The target is the competence protein ComK from Savagea; the sequence shown may be one domain of it.

Target sequence: MKVERILAIAPHFIGKTKSIVYTLDGTVERHETPKQLIEQFCLSSFSTKEGRKEAVKQLLGYEKKTPILIKPCEIGAFPTASSKDPNCCYIFQHPFHMKQKEQGWLTIRLLNGEEFDIKASRYSLRQQSYRLQHTLMTCRYLMREDLGSLTYSLKCDKTLSEWVK

Starting minibinder: MLKEKAKEYLNNGLPKEEQKILFLALLKAMLEIVLEGDDEMIDLYFKFMSAMDKDEVTKESFKENFEAVEEYEERKKQ

Folding the sequences together gives this model.
């Protein structure tokens, strides 16, 4: 399963299945929870989920439902709820649509035409979506020059933090 | 510090490394306005982001977006 083609990961606790992975190539049932899958994807890019979250918090000041960069500059996701919430989904960087279903519930429509429901406000998801896009852009913008070394993380981390705050 | 650096950039220019940080700081300020619910800023925000991504930011385009942020902040004060 190619992580760059994942659109969303939702909990799905039926039988041995614990998650559904929506991709551009089809829908896949997994025995891992959504949180476990995110952790595996971060490890496959030589990082941890917590390390990715902490970097975003320090550079951009996000405190809750922090976007997670899975492959810096390219692939990220945001959680729809607290990571302790069994209903937490992860929505990736691709465009999606929201439709109000009922009070406190949204229907998410993904690029592949698949839909699923989440317990979240339209406002909260819009916030999280914009924060993810901004985080990915910040990474791309700071990293695209002088990528032959780790100059971004050493050169810019204090200066950017001081200016952005 | 954003305002001071923005004026320096517009009047005299800045080294490229400082321009990078300045543009990110303006983009973040624009994002904060978007997150407060100002729908007019959304279009400006994504256009400025696109210009940054393509390395197409000019002093004129920077000034337009910087002034939009300042105007929003003045309206917020009443």
């Amino acid at each position: 399963m190619k992580v760059e083609r994942i659109l969303a990961i939702a909990p799905h606790f039926i039988g041995k299945t614990k998650s559904i992975v929506y991709t551009l190539d089809g829908t896949v049932e997994r025995h891992e929870t959504p949180k476990q899958l995110i952790e595996q994807f971060c490890l496959s890019s030589f990082s941890t989920k917590e390390g990715r979250k902490e970097a975003v918090k320090q550079l951009l000041g996000y405190e809750k439902k922090t976007p997670i960069l899975i492959k810096p500059c390219e692939i990220g996701a945001f959680p729809t709820a607290s990571s302790k919430d069994p209903n937490c989904c992860y929505i990736f960087q691709h465009p999606f649509h929201m439709k109000q279903k009922e009070q406190g519930w949204l229907t998410i429509r993904l690029l592949n035409g698949e839909e699923f429901d989440i317990k979240a406000s339209r406002y909260s998801l819009r916030q999280q979506s914009y924060r993810l896009q901004h985080t990915l852009m910040t990474c791309r913008y700071l990293m695209r020059e002088d990528l032959g070394s780790l100059t971004y993380s050493l050169k810019c981390d204090k200066t950017l933090s001081e200016w952005v705050k | 510090m954003l305002k001071e650096k923005a004026k320096e950039y517009l009047n005299n220019g800045l080294p490229k490394e400082e321009q990078k940080i300045l543009f990110l700081a303006l983009l973040k300020a624009m994002l904060e306005i978007v997150l407060e619910g100002d729908d007019e800023m959304i279009d400006l925000y994504f256009k400025f982001m696109s210009a940054m991504d393509k390395d197409e930011v000019t002093k004129e385009s920077f000034k337009e977006n910087f002034e939009a942020v300042e105007e929003y902040e003045e309206r917020k004060k009443q």

Every structure and every outcome described here is computed; no laboratory measurement of binding supports any of them.

### Trial 1: K5->D, F46->Q, K54->A

These three substitutions are made together in the starting design, and the combination is predicted to impair binding badly. The best design so far remains the starting one. There, K5 on helix 1 lies against the target's W163, F46 on helix 3 rests on the target's Y130, and K54, also on helix 3, only grazes the target's R144. The variant's model settles into no trustworthy placement, so there are no new contacts to read. One plausible factor is that Q46 offers a polar side chain where an aromatic ring had met Y130, but the trial cannot separate the three changes.

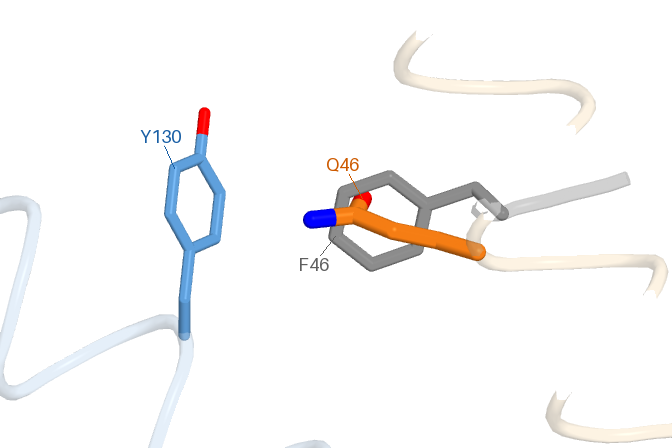
Binder substitution F46->Q near the target's Y130, with the old side chain gray, the new one orange and the target blue, the variant being laid onto the earlier design's pose. Here and below, any dashes link polar atoms that lie close in one sampled model; some don't hold up in repeat predictions, and the text doesn't count them.

### Trial 2: E18->V, L31->S

This pair on helix 2 scores far below the best design so far, which stays unchanged. E18 makes only marginal contact with the target's W163. L31 is more deeply involved, lying against the target's Y130 and H134. Serine is shorter and more polar than leucine, so it probably gives up much of that greasy contact. The model offers no reliable pose to confirm this, and E18->V may contribute too.

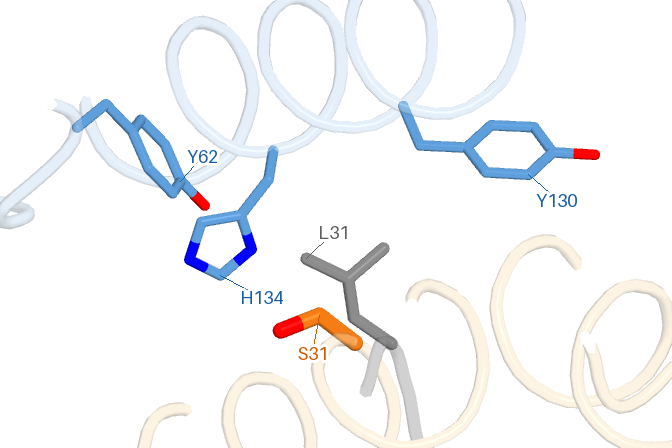
Binder substitution L31->S, shown with the target's Y62, Y130 and H134.

### Trial 3: A25->S, L35->T

Both substitutions fall on helix 2, and together they are strongly disfavored by the calculation. The starting design is still the one to beat. In it, A25 touches the target's W163, while L35 packs against Q127 and Y130 and uses its own backbone to hydrogen-bond Y123. Threonine is smaller and more polar than leucine, which may weaken the packing at position 35. With no dependable placement for the variant, the share owed to A25->S stays unknown.

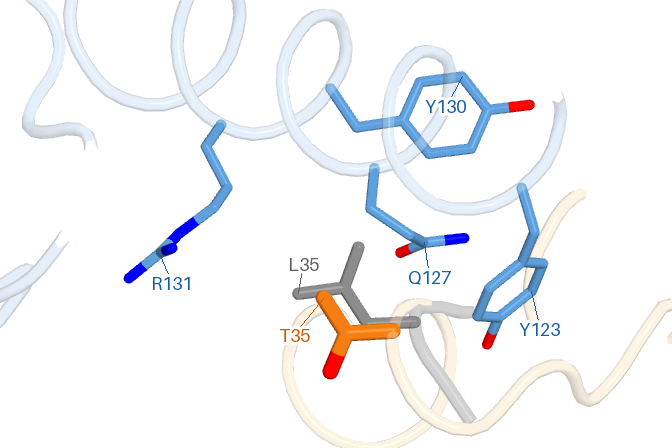
Binder substitution L35->T, shown with the target's Y123, Q127, Y130 and R131.

### Trial 4: D53->F

This single substitution on helix 3 is expected to hurt binding severely, so the best design so far is kept. Because nothing else changes, the result belongs to position 53 alone. D53 forms salt bridges with the target's R140 and R144, touches M137, and hydrogen-bonds R144 through its backbone. Phenylalanine carries no charge, so it cannot replace those salt bridges, and this is the likeliest reason for the drop. The variant's pose is too uncertain to show what F53 does instead.

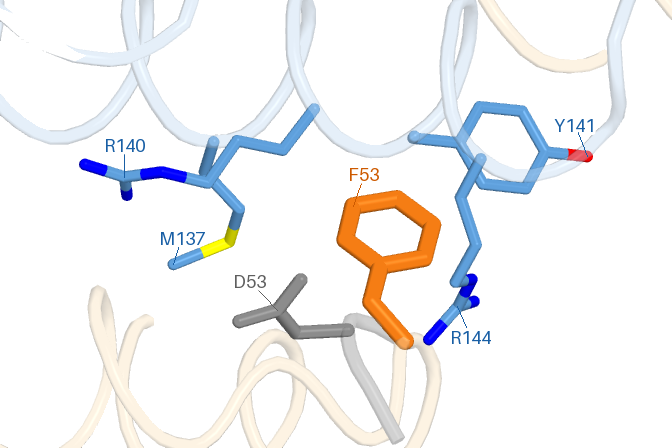
Binder substitution D53->F, shown with the target's M137, R140, Y141 and R144.

### Trial 5: L31->K

Here L31 on helix 2 is changed again, this time alone, and the variant scores far below the best design so far. The starting design carries on. L31 sits against the target's Y130 and H134, where its oily side chain fits well. Lysine is long enough to reach, but it brings a positive charge that probably suits this contact poorly. No confident pose emerges to test that idea, yet the outcome does isolate position 31, which trial 2 could not.

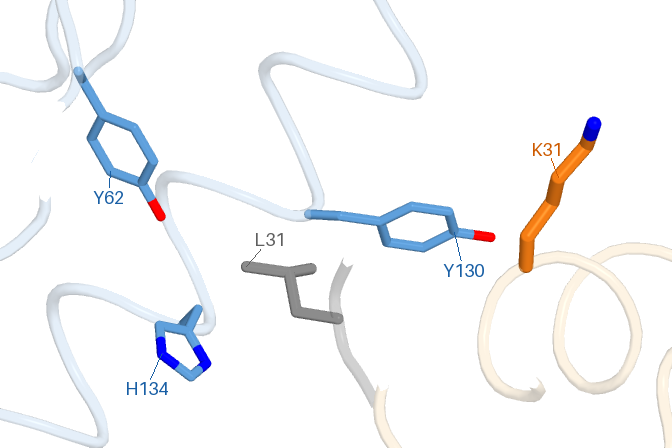
Binder substitution L31->K near the target's Y62, Y130 and H134, the variant being laid onto the earlier design's pose.

### Trial 6: E17->S, F23->L, L24->E

Three neighbors on helix 2 change at once, and the calculation disfavors the result by a wide margin. The best design so far does not move. E17 has no lasting contact with the target, and F23 only brushes Y141. L24 is the busy one, lying against the target's T138, Y141, L142 and L160. A charged glutamate is likely a poor match for the leucines in that group. Since the model finds no settled arrangement, blame cannot be assigned firmly.

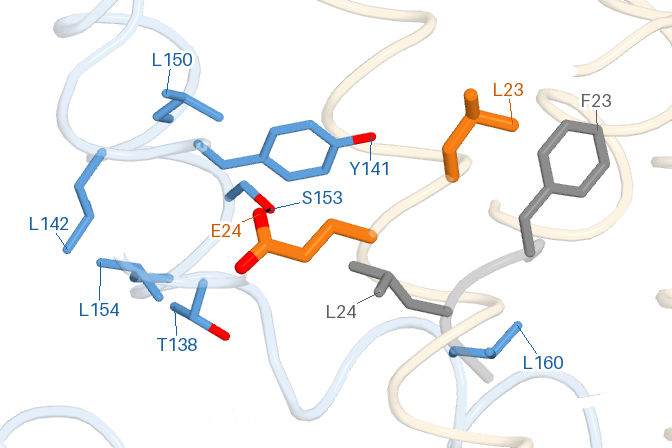
Binder substitutions L24->E and F23->L, shown with the target's T138, Y141, L142, L150, S153, L154 and L160.

### Trial 7: K5->Y, L35->F

This pair is predicted to impair binding by a large amount, leaving the starting design in place. K5 on helix 1 touches the target's W163; L35 on helix 2 packs on Q127 and Y130, with its backbone bonded to Y123. Phenylalanine keeps the oily character of L35 but is bulkier, so a problem of fit is possible. Both positions changed, however, and there is no reliable pose from which to decide between them.

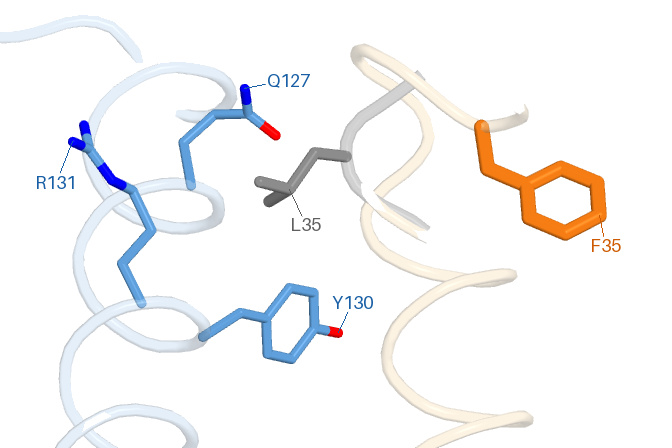
Binder substitution L35->F near the target's Q127, Y130 and R131, the variant being laid onto the earlier design's pose.

### Trial 8: L24->A, L35->E, E73->I

This combination scores above the starting design and becomes the best design so far, so all three substitutions are carried forward. On helix 2, A24 keeps only the contact with the target's L142, giving up T138, Y141 and L160. E35 keeps its backbone hydrogen bond to Y123 and its contact with Q127; it loses Y130 but gains a salt bridge with R131. On helix 4, I73 now touches V164, where E73 had no steady contact. The binder also shifts: L2 and L26 reach W163, while M1, K5 and I21 leave it. Opposite charges at E35 and R131 may help, but no single change can claim the gain.

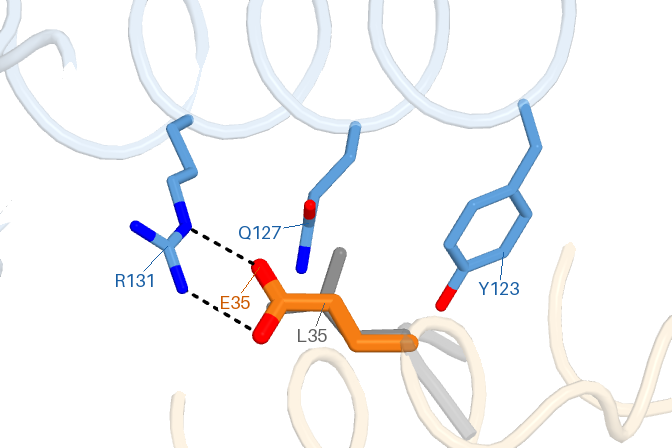
Binder substitution L35->E near the target's Y123, Q127 and R131, with the old binder laid onto the new pose.

### Trial 9: A24->S, V34->F, E36->D

Made in the trial 8 design, these helix 2 substitutions together score far below it, and that design stays the best so far. A24 touches the target's L142, V34 lies against Y130, and E36 barely meets Y123 and L160. Perhaps the larger ring of F34 is hard to accommodate beside Y130. That remains a guess, because the model gives no confident placement and the three changes came together.

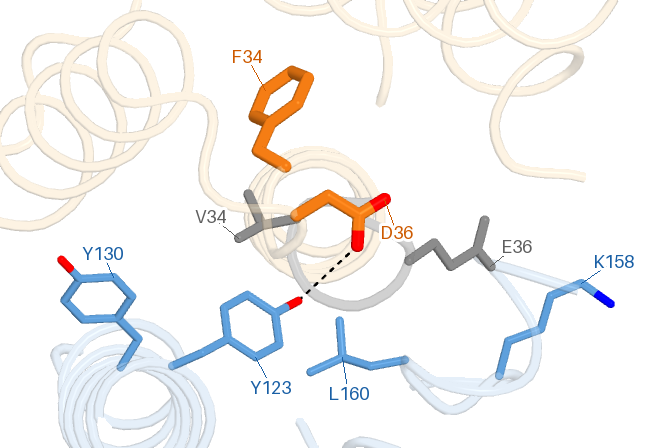
Binder substitutions V34->F and E36->D, shown with the target's Y123, Y130, K158 and L160.

### Trial 10: F23->I

This lone substitution on helix 2 is expected to hurt binding, though not as drastically as the failures before it. The best design so far is retained. F23 packs on the target's Y141, and I23 still does. What disappears is a hydrogen bond elsewhere, between the binder's Y45 and the target's H134. Isoleucine is oily but not aromatic, so it may simply be a weaker partner for the tyrosine ring.

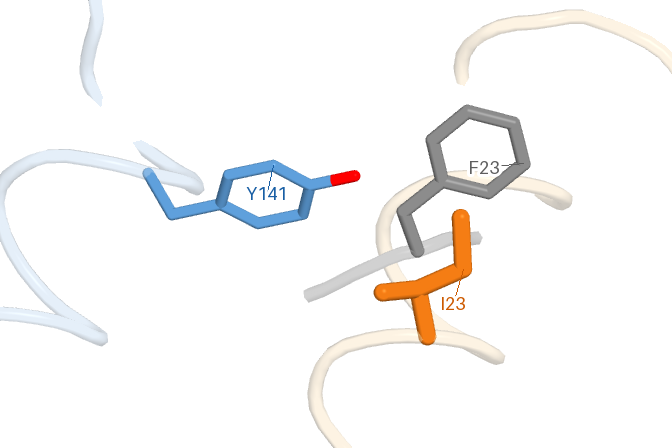
Binder substitution F23->I, shown with the target's Y141.

### Trial 11: E71->K

Reversing the charge at this helix 4 position leaves the score about level, and the best design so far is kept without the change. Neither E71 nor K71 has a steady contact with the target. The simplest inference is that the side chain is too far from the interface for its charge to matter much.

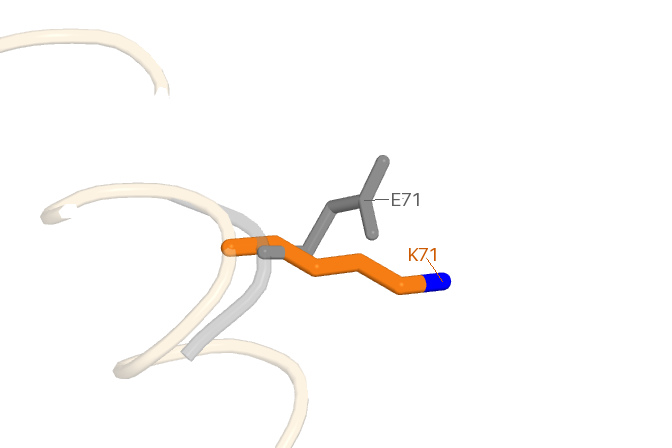
Binder substitution E71->K, with no target residue close enough to be drawn.

### Trial 12: A25->K, E35->L

These two helix 2 substitutions are favored by the calculation, and the variant becomes the best design so far. Position 35 returns to its original leucine. L35 regains contact with the target's Y130 and keeps Q127 and the backbone hydrogen bond to Y123, at the cost of the salt bridge with R131. K25 packs on W163, which A25 had barely met; its long side chain probably makes that reach possible. Nearby, the backbone of K3 pairs with that of V164, L2 touches V164, and A24 adds L154. Some contacts are lost, including a hydrogen bond from E32 to the backbone of L160. The trial does not show which substitution matters more.

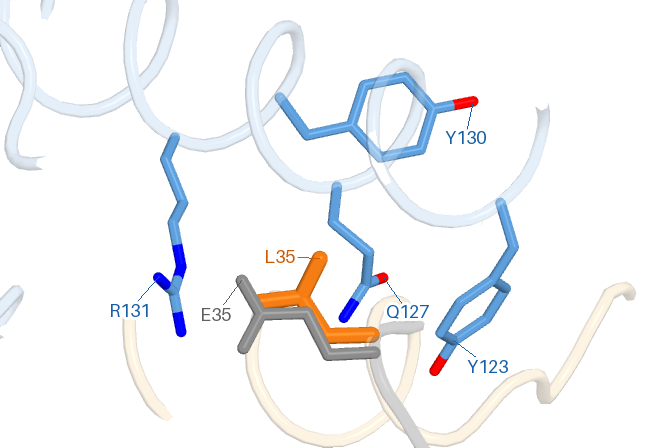
Binder substitution E35->L, shown with the target's Y123, Q127, Y130 and R131.

### Trial 13: I42->E

A single change on helix 3 is predicted to improve binding, and E42 is carried forward in the new best design so far. I42 had only light contact with the target's R126 and Y130. E42 forms a salt bridge with R126 and a hydrogen bond to Y130, while still packing on that ring. The binder's D39 loses its own salt bridge with R126, so the arginine changes partners. An acid facing an arginine is a natural match, and the likely source of the gain. Small adjustments on helix 2 also bring E17 and I21 to L150, and L31 back to Y130.

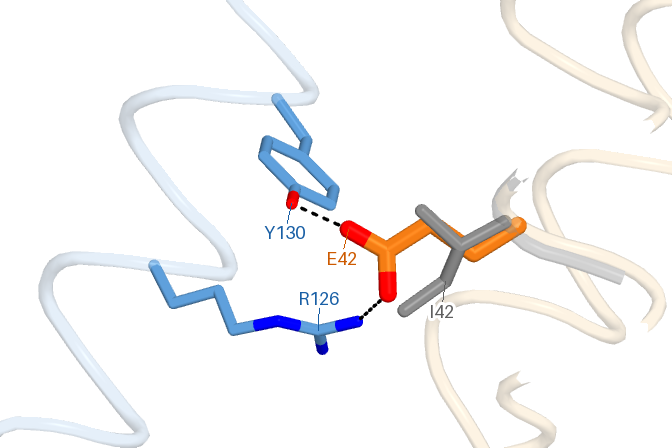
Binder substitution I42->E, shown with the target's R126 and Y130.

### Trial 14: A24->Q, A29->S

This helix 2 pair scores far below the best design so far, which is kept. Q24 exchanges the target's L142 and L154 for T138, so a polar side chain replaces a small oily one and loses two leucines, a possible penalty. S29 stays against W163 and even gains a hydrogen bond to it. The pose shifts, with L2 and K3 moving from V164 to E162. These contacts alone do not explain so large a drop.

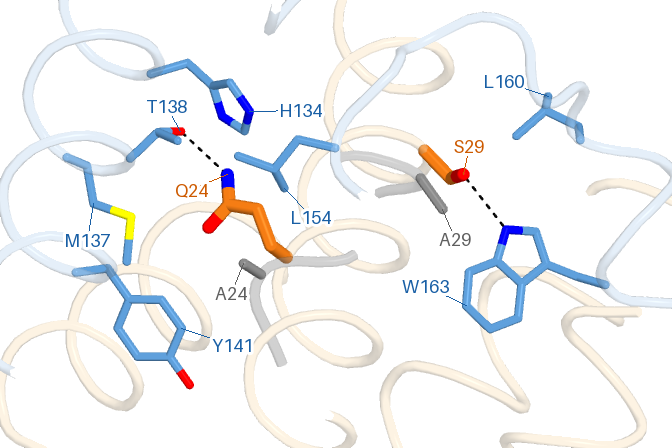
Binder substitutions A24->Q and A29->S, shown with the target's H134, M137, T138, Y141, L154, L160 and W163.

### Trial 15: L2->F, A24->Y, E32->K

Together these substitutions are predicted to impair binding severely, so the best design so far stands. On paper the new contacts look generous. F2 on helix 1 meets the target's L160 and W163; Y24 hydrogen-bonds H134 and T138 and packs on several residues; K32 hydrogen-bonds the backbone of V164. Yet the pose shifts, and K3 loses its backbone pairing with V164. Y24 is much larger than A24 and may force some of that movement, but the contacts do not account for the result.

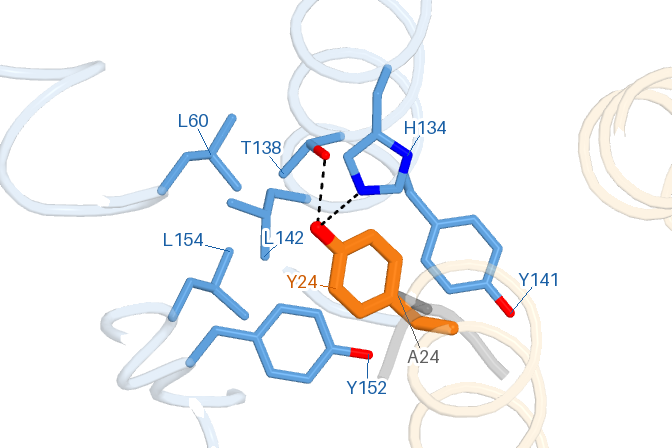
Binder substitution A24->Y, shown with the target's L60, H134, T138, Y141, L142, Y152 and L154.

### The overall best design

The overall best is the design from trial 13, predicted to bind far better than the start. It differs by L24->A, A25->K, I42->E and E73->I.

Final sequence: MLKEKAKEYLNNGLPKEEQKILFAKLLKAMLEIVLEGDDEMEDLYFKFMSAMDKDEVTKESFKENFEAVEEYIERKKQ

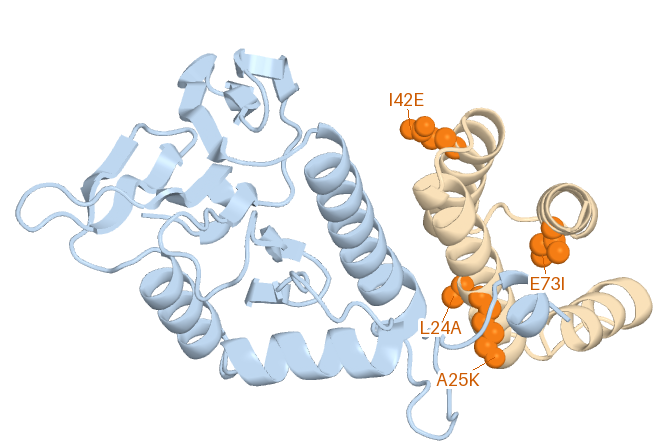
The whole final complex, with the target pale blue, the binder pale orange, and the side chains that differ from the start as orange spheres.

### What this target wants from a binder

The predictions favor an oily helix 2 laid along the target's Y130, H134, M137 and Y141. L31 is the clearest case: lysine alone there scores far worse, and serine fares no better in company. F23 is best left aromatic, since isoleucine alone is disfavored and leucine appears in a failed combination. On helix 3, F46 and M49 extend this oily surface.

The target's arginines call for acids. D53 should stay, as it faces R140, and E42 suits R126. Both conclusions rest on single substitutions.

Other positions carry more doubt, because their changes came in groups. Position 24 appears to prefer small, oily alanine; glutamate, serine, glutamine and tyrosine all occur in failures. Position 35 favors leucine, though glutamate was tolerated in one improved design, while threonine and phenylalanine accompany large losses. Lysine at 25, against W163, and isoleucine at 73, near V164, both belong to improved combinations.

The predictions advise against putting polar or charged groups on the oily surface, removing the acid at 53, or judging a variant by its number of contacts: trials 14 and 15 gain some and still score far worse. Position 71, away from the interface, seems free to vary.